The target was a response regulator from Pedobacter, possibly a single domain of it.

Target sequence: MKLASQYKCVIIDDDDNGTELLKEYLRAVPKLSLLESFSDPSLAVRAIKNNQQVDFLFLDINMEISGLDIARILRDDVRFIVFVTGDPEHALDAFSVNADRYLVKPVSFQKFVKTVNELECQMTRTNC

Starting nanobody, numbered sequentially along the chain: EVQLVESGGGLVQAGGSLRLSCVASGIGASVNYMAWYRQPPGNERDWVATILNSRIFYADSVKGRFTVSRDNAKNTLYLQMNSLEPEDTATYYCWDILKRIWGQGTLVTVSS

Computed backbone of the complex, before any changes:
Amino acid sequence: MKLASQYKCVIIDDDDNGTELLKEYLRAVPKLSLLESFSDPSLAVRAIKNNQQVDFLFLDINMEISGLDIARILRDDVRFIVFVTGDPEHALDAFSVNADRYLVKPVSFQKFVKTVNELECQMTRTNC
Amino acid sequence: EVQLVESGGGLVQAGGSLRLSCVASGIGASVNYMAWYRQPPGNERDWVATILNSRIFYADSVKGRFTVSRDNAKNTLYLQMNSLEPEDTATYYCWDILKRIWGQGTLVTVSS
Repeated sequence: MKLASQYKCVIIDDDDNGTELLKEYLRAVPKLSLLESFSDPSLAVRAIKNNQQVDFLFLDINMEISGLDIARILRDDVRFIVFVTGDPEHALDAFSVNADRYLVKPVSFQKFVKTVNELECQMTRTNC
Repeated sequence: EVQLVESGGGLVQAGGSLRLSCVASGIGASVNYMAWYRQPPGNERDWVATILNSRIFYADSVKGRFTVSRDNAKNTLYLQMNSLEPEDTATYYCWDILKRIWGQGTLVTVSS
């Protein structure tokens, strides 16, 4: 039996190592499908606003254009915003842009899966 | 093409143990990038454990009770399930990460 991919994901992170880890994790979760990863947040904003349906945005904060500003711009264009960043000190800032989760690098696979499952549960059911 | 076949399921009393097998066959078969999932009756599939080559990860609900191993010579992935609880009742599936192929499943029933 083969399950169709259900949730579309985008990564915005200018760090290749962080991007490759998240790609590995996304591949290992059957219900997720990576639409595209962007190292340039300006390209990401244009692509997402143009015609992408995005369920999960995985977004780093420390980029030339702050991930916080990117989240503010894209809040209504994506279902869930998950910050994945090396800096634990932006948690209050993530709240201010209504991010759904804040994950500190390095992110374990267990934490990644738990986060995705919790957010999916909120979207599809009220009893989690 | 690759095929996955699970076996080892059955009826067991709470507190008991079972060992599941997932045999990968066909050209290009490998068990280095695999996962175990389970589907409780009437529910969706839940993640159990994942192997990413040398790294193994477990769901919190099974950590400490379930152990994944493999025999590369036989292209076989194993799930050793100890201290089984009624909540572990499910059809267990293996999943090939790179080829995105599921096995047919093996039923585990844990009676109280």

All structures and binding effects here came from computation, not from experiment.

Trial 1, on the starting design as parent, swapped R to L at position 55 in CDR2 and I to A at position 97 in CDR3. R55 had formed a salt bridge with target E24, and I97 had rested against target R27 and A28. Predicted affinity fell sharply. No reliable binding pose emerged, perhaps because a charge pair and a nonpolar contact were removed together.

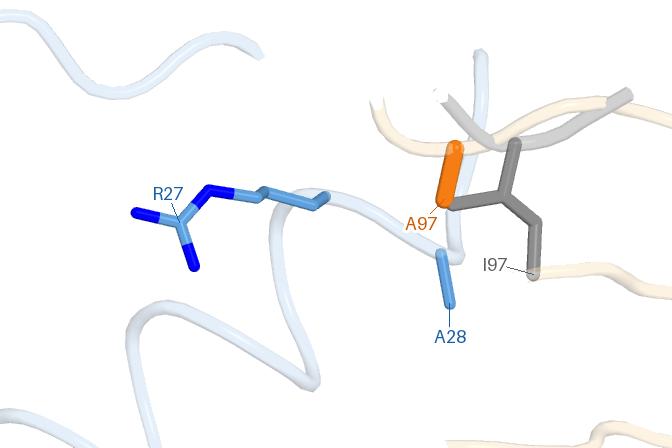
I to A at position 97 near target R27 and A28, with the old side chain gray, the new one orange and target residues blue. Throughout, dashed lines are the polar contacts of just the one model drawn; the discussion ignores those that don't recur across predictions.

Trial 2 made two swaps, F to I at position 57 in CDR2 and L to R at position 98 in CDR3. F57 had lain against target F109 and Q110, while L98 only grazed target R27. The modelled interface deteriorated badly. I57 kept both neighbors, but R98 found no consistent partner. Losing the aromatic ring or placing a positive charge near R27 could each have been responsible.

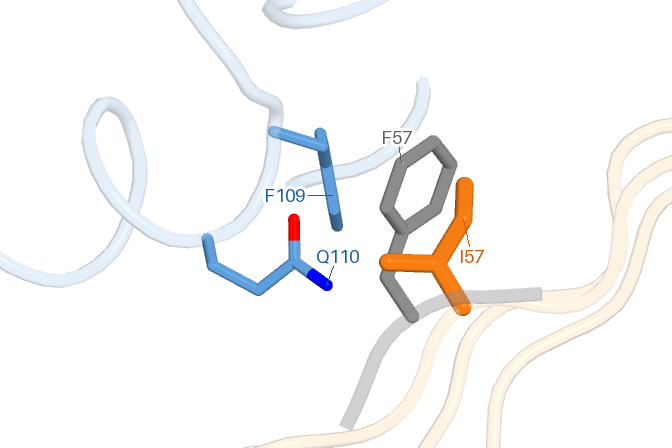
F to I at position 57, with target F109 and Q110.

Trial 3 returned to these contacts with target F109, Q110 and R27, using F to L at position 57 and L to F at position 98. Predicted affinity decreased steeply, and the complex could not be modelled with confidence. Leucine may have been a poor substitute for a flat ring beside F109, though the second swap confounded that reading.

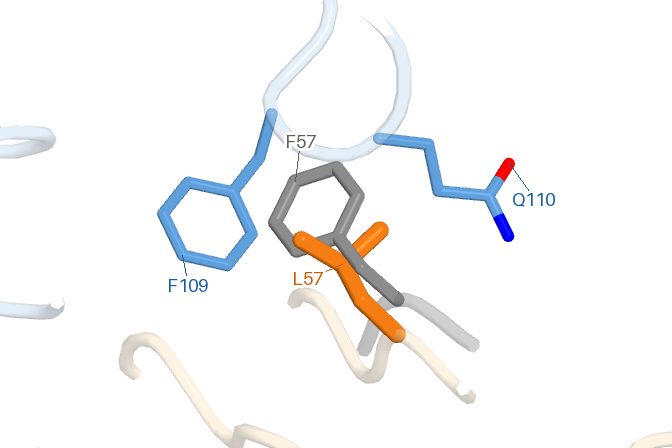
F to L at position 57, with target F109 and Q110.

In trial 4 the swaps were Y to R at position 33 in CDR1 and L to E at position 52 in CDR2. Y33 had brushed target E24, and L52 had sat against E24 and Y25 on a target helix. The modelled interface deteriorated severely, leaving no dependable pose. A carboxylate near E24 was a plausible cause, but the arginine could also have contributed.

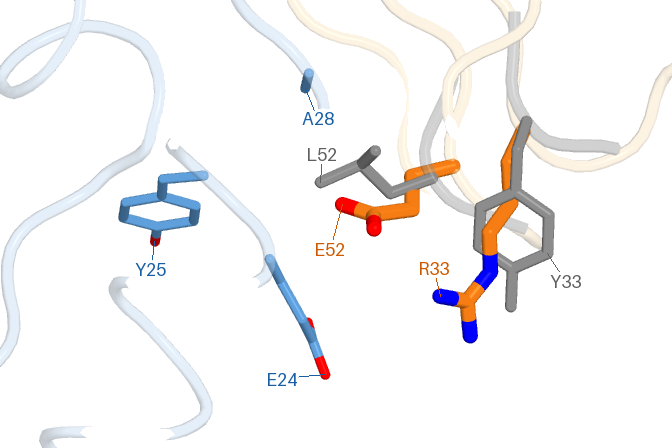
L to E at position 52 and Y to R at position 33, with target E24, Y25 and A28.

Trial 5 combined F to Y at position 57, where the ring had met target F109 and Q110, with L to F at position 98, at the edge of target R27. Predicted affinity fell. F98 settled against R27, but Y57 retained only F109, and binder L52 lost target Y25. The added hydroxyl may have shifted CDR2 enough to outweigh any gain in CDR3.

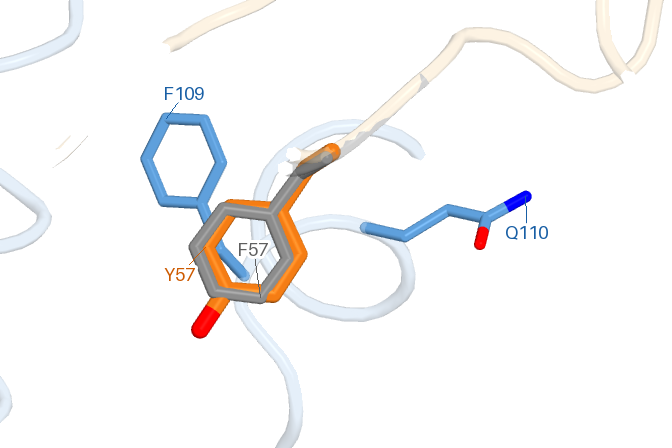
F to Y at position 57, with target F109 and Q110.

Trial 6 was a single swap in CDR3, W to V at position 95. The tryptophan had covered target A28 and P30, where a helix gives way to a loop. There was a large decrease in predicted affinity, and the binder had no convincing placement. Valine was probably too short to supply the surface that an aromatic ring offers to proline.

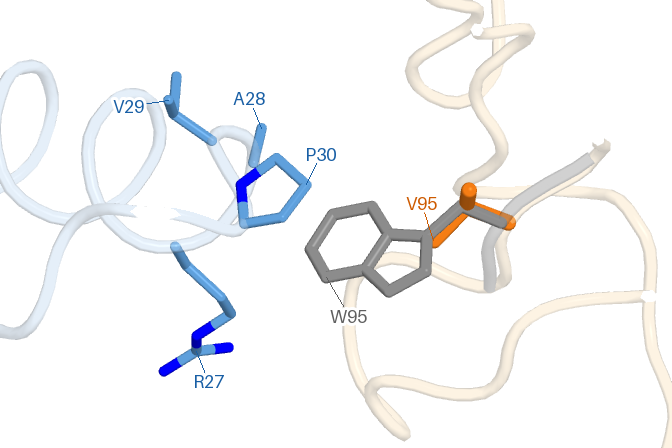
W to V at position 95, with the variant overlaid on the parent's pose by target R27, A28, V29 and P30.

Trial 7 tested R to W at position 55, the binder's salt-bridge partner for target E24. Predicted affinity dropped a long way. The pose became uncertain, suggesting that aromatic bulk could not replace a flexible, positively charged side chain at this acidic spot.

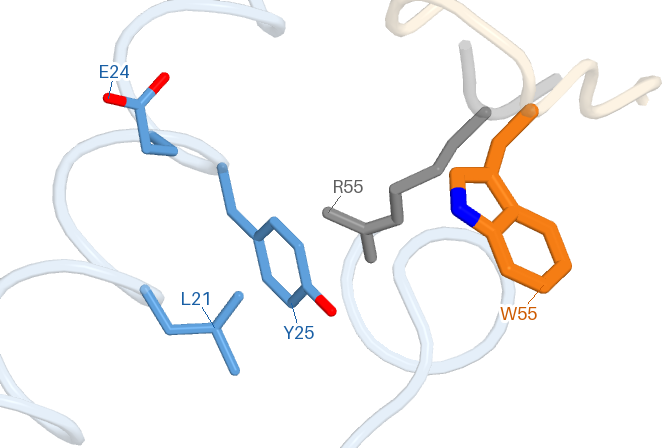
R to W at position 55, with target L21, E24 and Y25.

Trial 8 paired F to Y at position 57 with I to V at position 97. The old residues had touched target F109 and Q110, and target R27 and A28, respectively. The modelled interface deteriorated. Both new side chains kept those partners, yet binder L52 again lost target Y25. That loss recurred from trial 5, which pointed tentatively to the shared tyrosine.

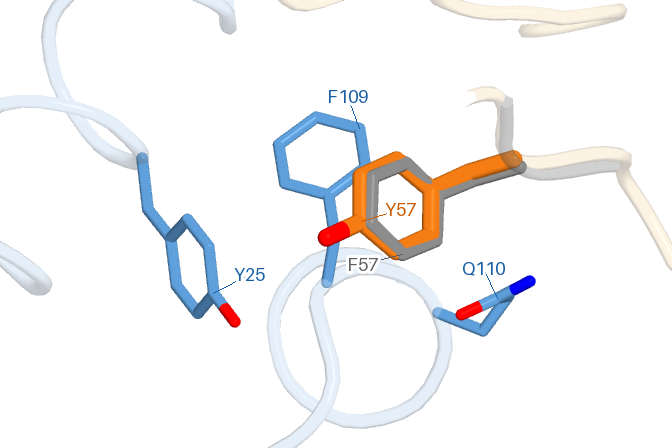
F to Y at position 57, with target Y25, F109 and Q110.

Trial 9 repeated F to Y at position 57, beside target F109 and Q110, and added I to Y at position 97, beside target R27 and A28. Predicted affinity fell heavily, and no trustworthy pose remained. Since Y57 had been less damaging alongside V97, a large ring at 97 probably crowded the target helix.

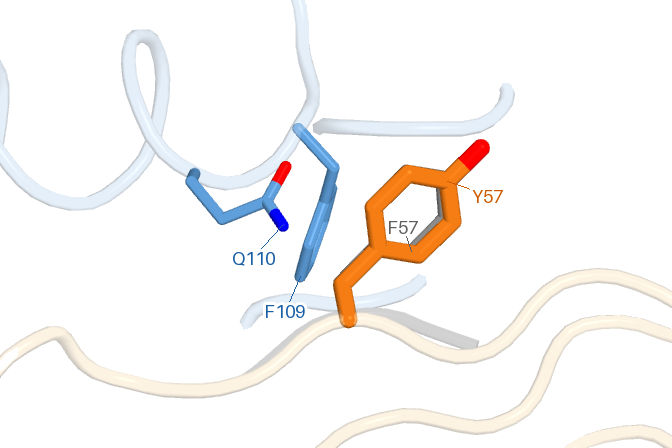
F to Y at position 57, with the variant superimposed on the parent's pose near target F109 and Q110.

Trial 10 swapped only F to W at position 57, enlarging the ring that had contacted target F109 and Q110. Predicted affinity decreased. W57 held F109 alone, and binder L52 lost target Y25, although framework residues D60 and K63 gained hydrogen bonds to target Q110. The larger ring seemed to disturb neighboring packing more than these bonds could repay.

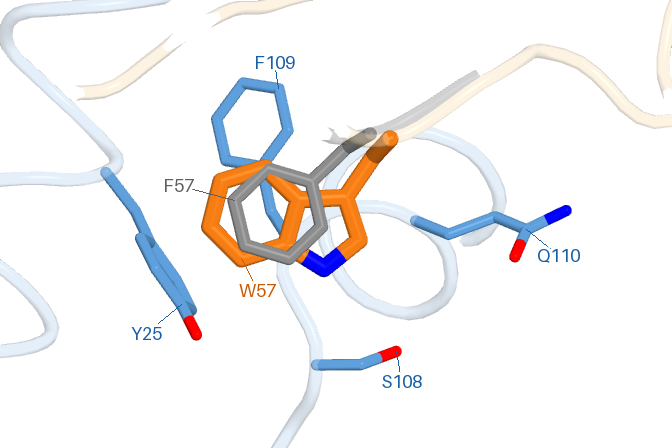
F to W at position 57, with target Y25, S108, F109 and Q110.

Trial 11 introduced S to T at position 54 in CDR2 and I to T at position 97. S54 had made no lasting contact with the target, whereas I97 had leaned on target R27 and A28. Predicted affinity rose, and this design became the parent. T54 stayed clear of the target, and T97 touched only A28. The contacts did not explain the gain, and neither swap could be credited separately.

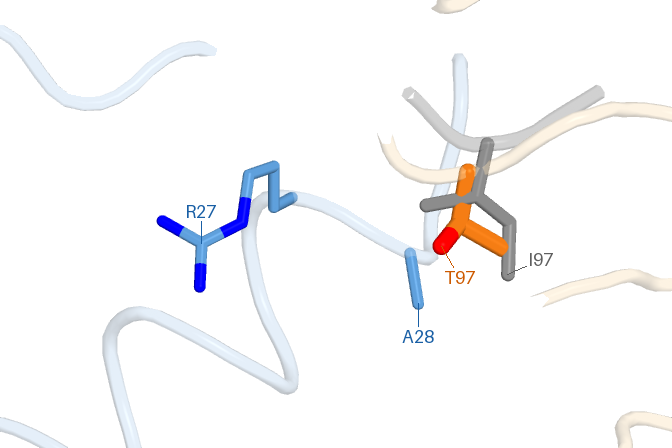
I to T at position 97, with target R27 and A28.

Trial 12 took L to E at position 52 on its own, replacing the leucine that had lain against target E24 and Y25. The modelled interface deteriorated greatly. E52 formed a salt bridge with target R27, but sat near the like charge of E24 and no longer reached Y25. Binder T97 gained contact with R27, while binder W47 lost target V113 and binder R100 lost its hydrogen bond to the R27 backbone. Repulsion and lost nonpolar packing probably outweighed the new charge pair.

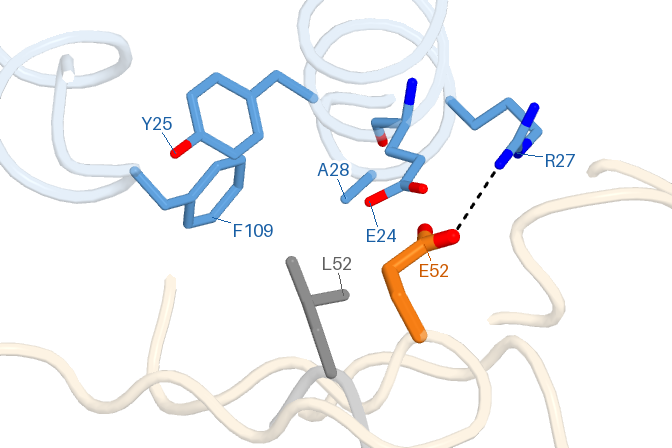
L to E at position 52, with target E24, Y25, R27, A28 and F109.

The swaps in trial 13 were R to N at position 55, which had paired with target E24, and L to Y at position 98, which had skimmed target R27. Predicted affinity fell. Y98 lay against R27 and hydrogen-bonded to it, but N55 had no regular partner. As with the other replacements for R55, the missing salt bridge was the likely cost.

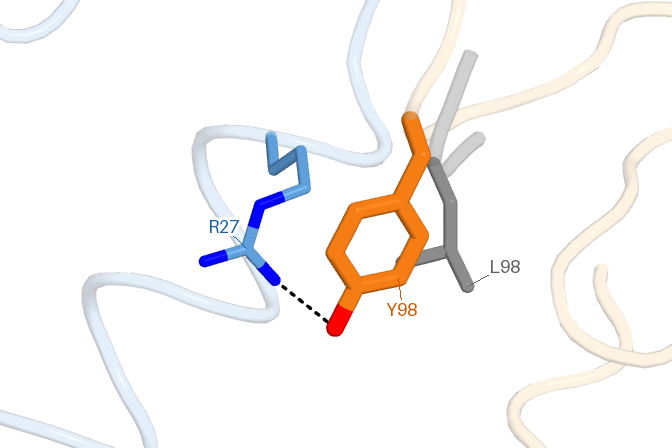
L to Y at position 98, with target R27.

Trial 14 shortened two side chains, with L to G at position 52 and T to S at position 97. L52 had contacted target E24 and Y25, and T97 target A28. Predicted affinity decreased drastically, with no credible pose. Stripping nonpolar surface from both loops may have left too little to hold that helix.

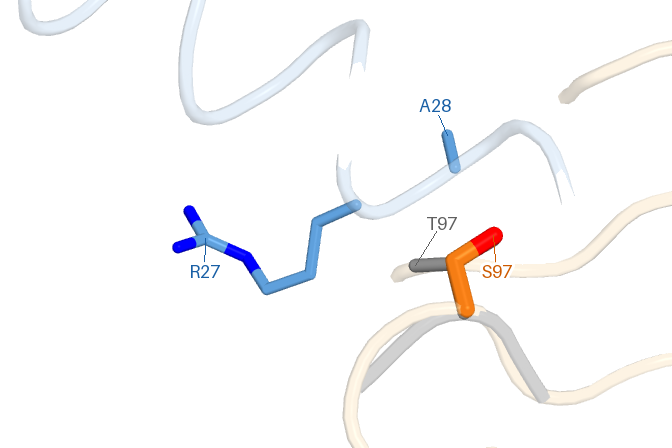
T to S at position 97, with the variant laid over the parent's pose by target R27 and A28.

Trial 15 brought N to G at position 53 in CDR2 and L to Q at position 98. N53 had not consistently reached the target, and L98 had only light contact with target R27. The modelled interface improved, and both swaps passed into the new parent. G53 and Q98 engaged the target no more than their predecessors. Glycine may have eased the loop's turn, or glutamine suited an exposed site, but the contacts offered no explanation.

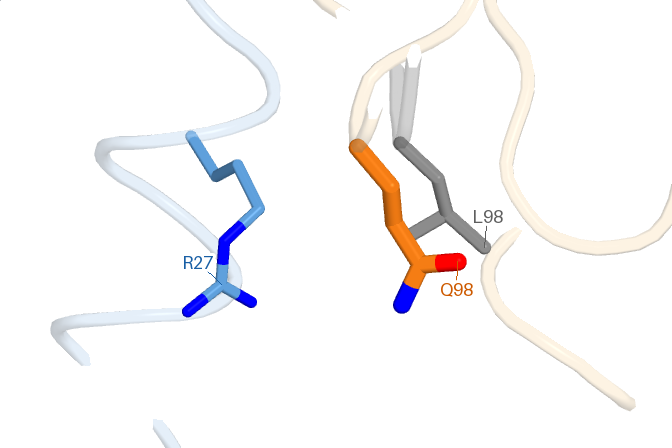
L to Q at position 98, with target R27.

Trial 16 swapped W to F at position 95, where the tryptophan in this parent rested on target P30. Predicted affinity increased, making this the next parent. F95 contacted both A28 and P30. Binder K63 gained a hydrogen bond to target Q110, and binder R100 one to the backbone of target L26. The smaller ring probably let the surfaces settle closer while keeping the aromatic face that valine had lacked.

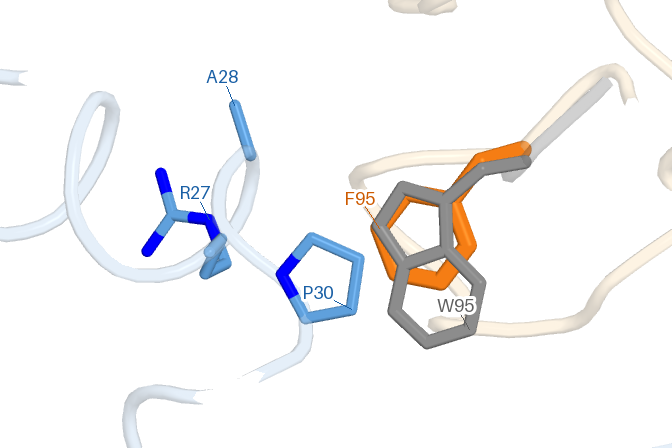
W to F at position 95, with target R27, A28 and P30.

Trial 17 combined F to I at position 57, then touching target F109, with T to Y at position 97, then touching target A28. The modelled interface deteriorated markedly. The binder moved to a different pose, with I57 against target S42, V45 and R46, and Y97 against target K49, R72 and I73. The pair apparently no longer suited the original site, consistent with earlier trials containing either residue.

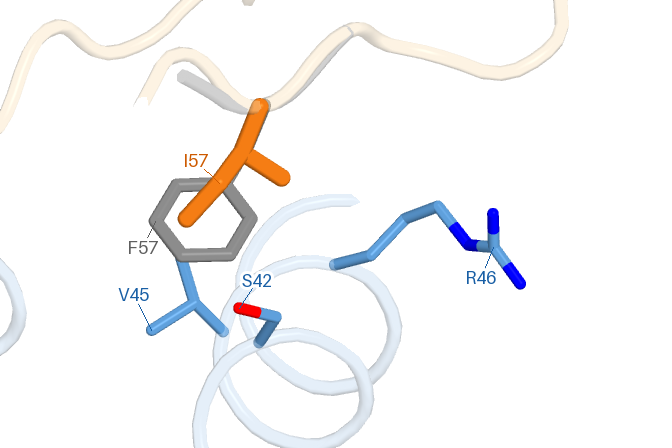
F to I at position 57, with the parent overlaid on the new pose near target S42, V45 and R46.

Trial 18 made the lone swap T to Q at position 97, next to target A28. Predicted affinity fell steeply. Q97 still touched A28, and binder R100 gained contact with target P30. However, framework Y37 lost a hydrogen bond to the A28 backbone, and binder D60 and K63 lost theirs to target Q110. The longer side chain may have nudged the binder out of its close fit.

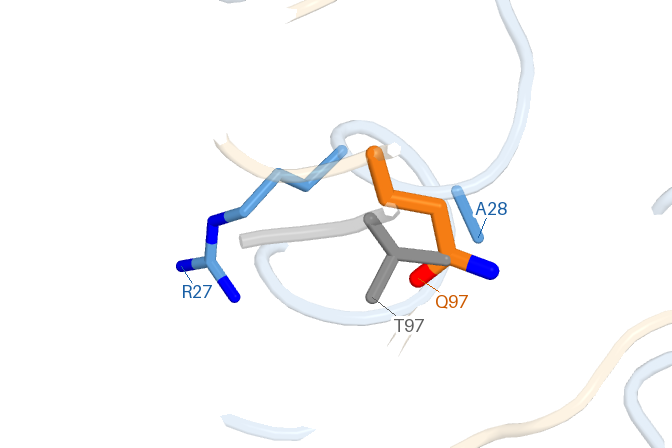
T to Q at position 97, with target R27 and A28.

Trial 19 swapped Y to V at position 58, a CDR2 residue in marginal contact with target Q110. Predicted affinity was essentially unchanged, and the parent was kept. V58 remained peripheral, and binder F57 gained contact with Q110 while binder D60 and K63 lost their hydrogen bonds to it. Either these changes offset each other or those bonds mattered little.

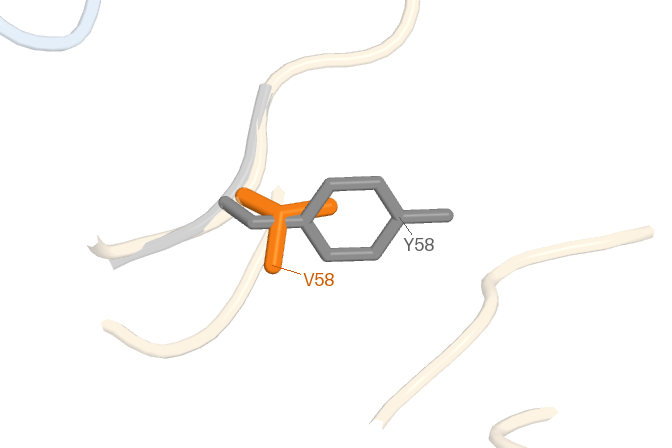
Y to V at position 58, with no target residue near enough to be drawn.

The best design overall came from trial 16. It carried G53, T54, F95, T97 and Q98, had a confidently modelled interface, and was far above the start in predicted affinity.

Final sequence: EVQLVESGGGLVQAGGSLRLSCVASGIGASVNYMAWYRQPPGNERDWVATILGTRIFYADSVKGRFTVSRDNAKNTLYLQMNSLEPEDTATYYCFDTQKRIWGQGTLVTVSS

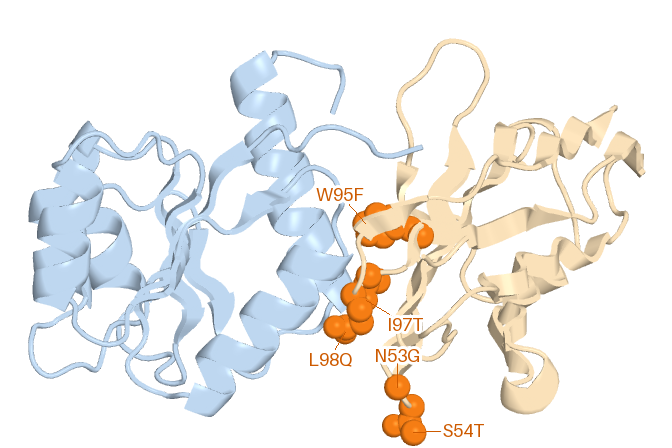
The final complex, with the target pale blue, the binder pale orange and side chains that differ from the start as orange spheres.

The predictions favored a binder that covered two neighboring patches. At target E24 to P30, they favored a positively charged arginine at 55 for E24, a nonpolar leucine at 52 against E24 and Y25, and a modest aromatic ring at 95 over A28 and P30. Position 97 suited a compact, branched residue such as threonine. Binder R100 and Y37 added hydrogen bonds to the target backbone, and W102 lay against P30 and the target's N-terminus, though none of these three was varied.

At target F109, Q110 and V113, the predictions favored phenylalanine at 57, supported by the unchanged W47 and T50. Binder positions 53, 54, 58 and 98 were peripheral and tolerated some change. The models disfavored an acid at 52, loss of the charge at 55, a small aliphatic residue at 95, a larger ring at 57 and long or bulky side chains at 97. Extra hydrogen bonds or salt bridges did not raise predicted affinity when these central contacts were lost.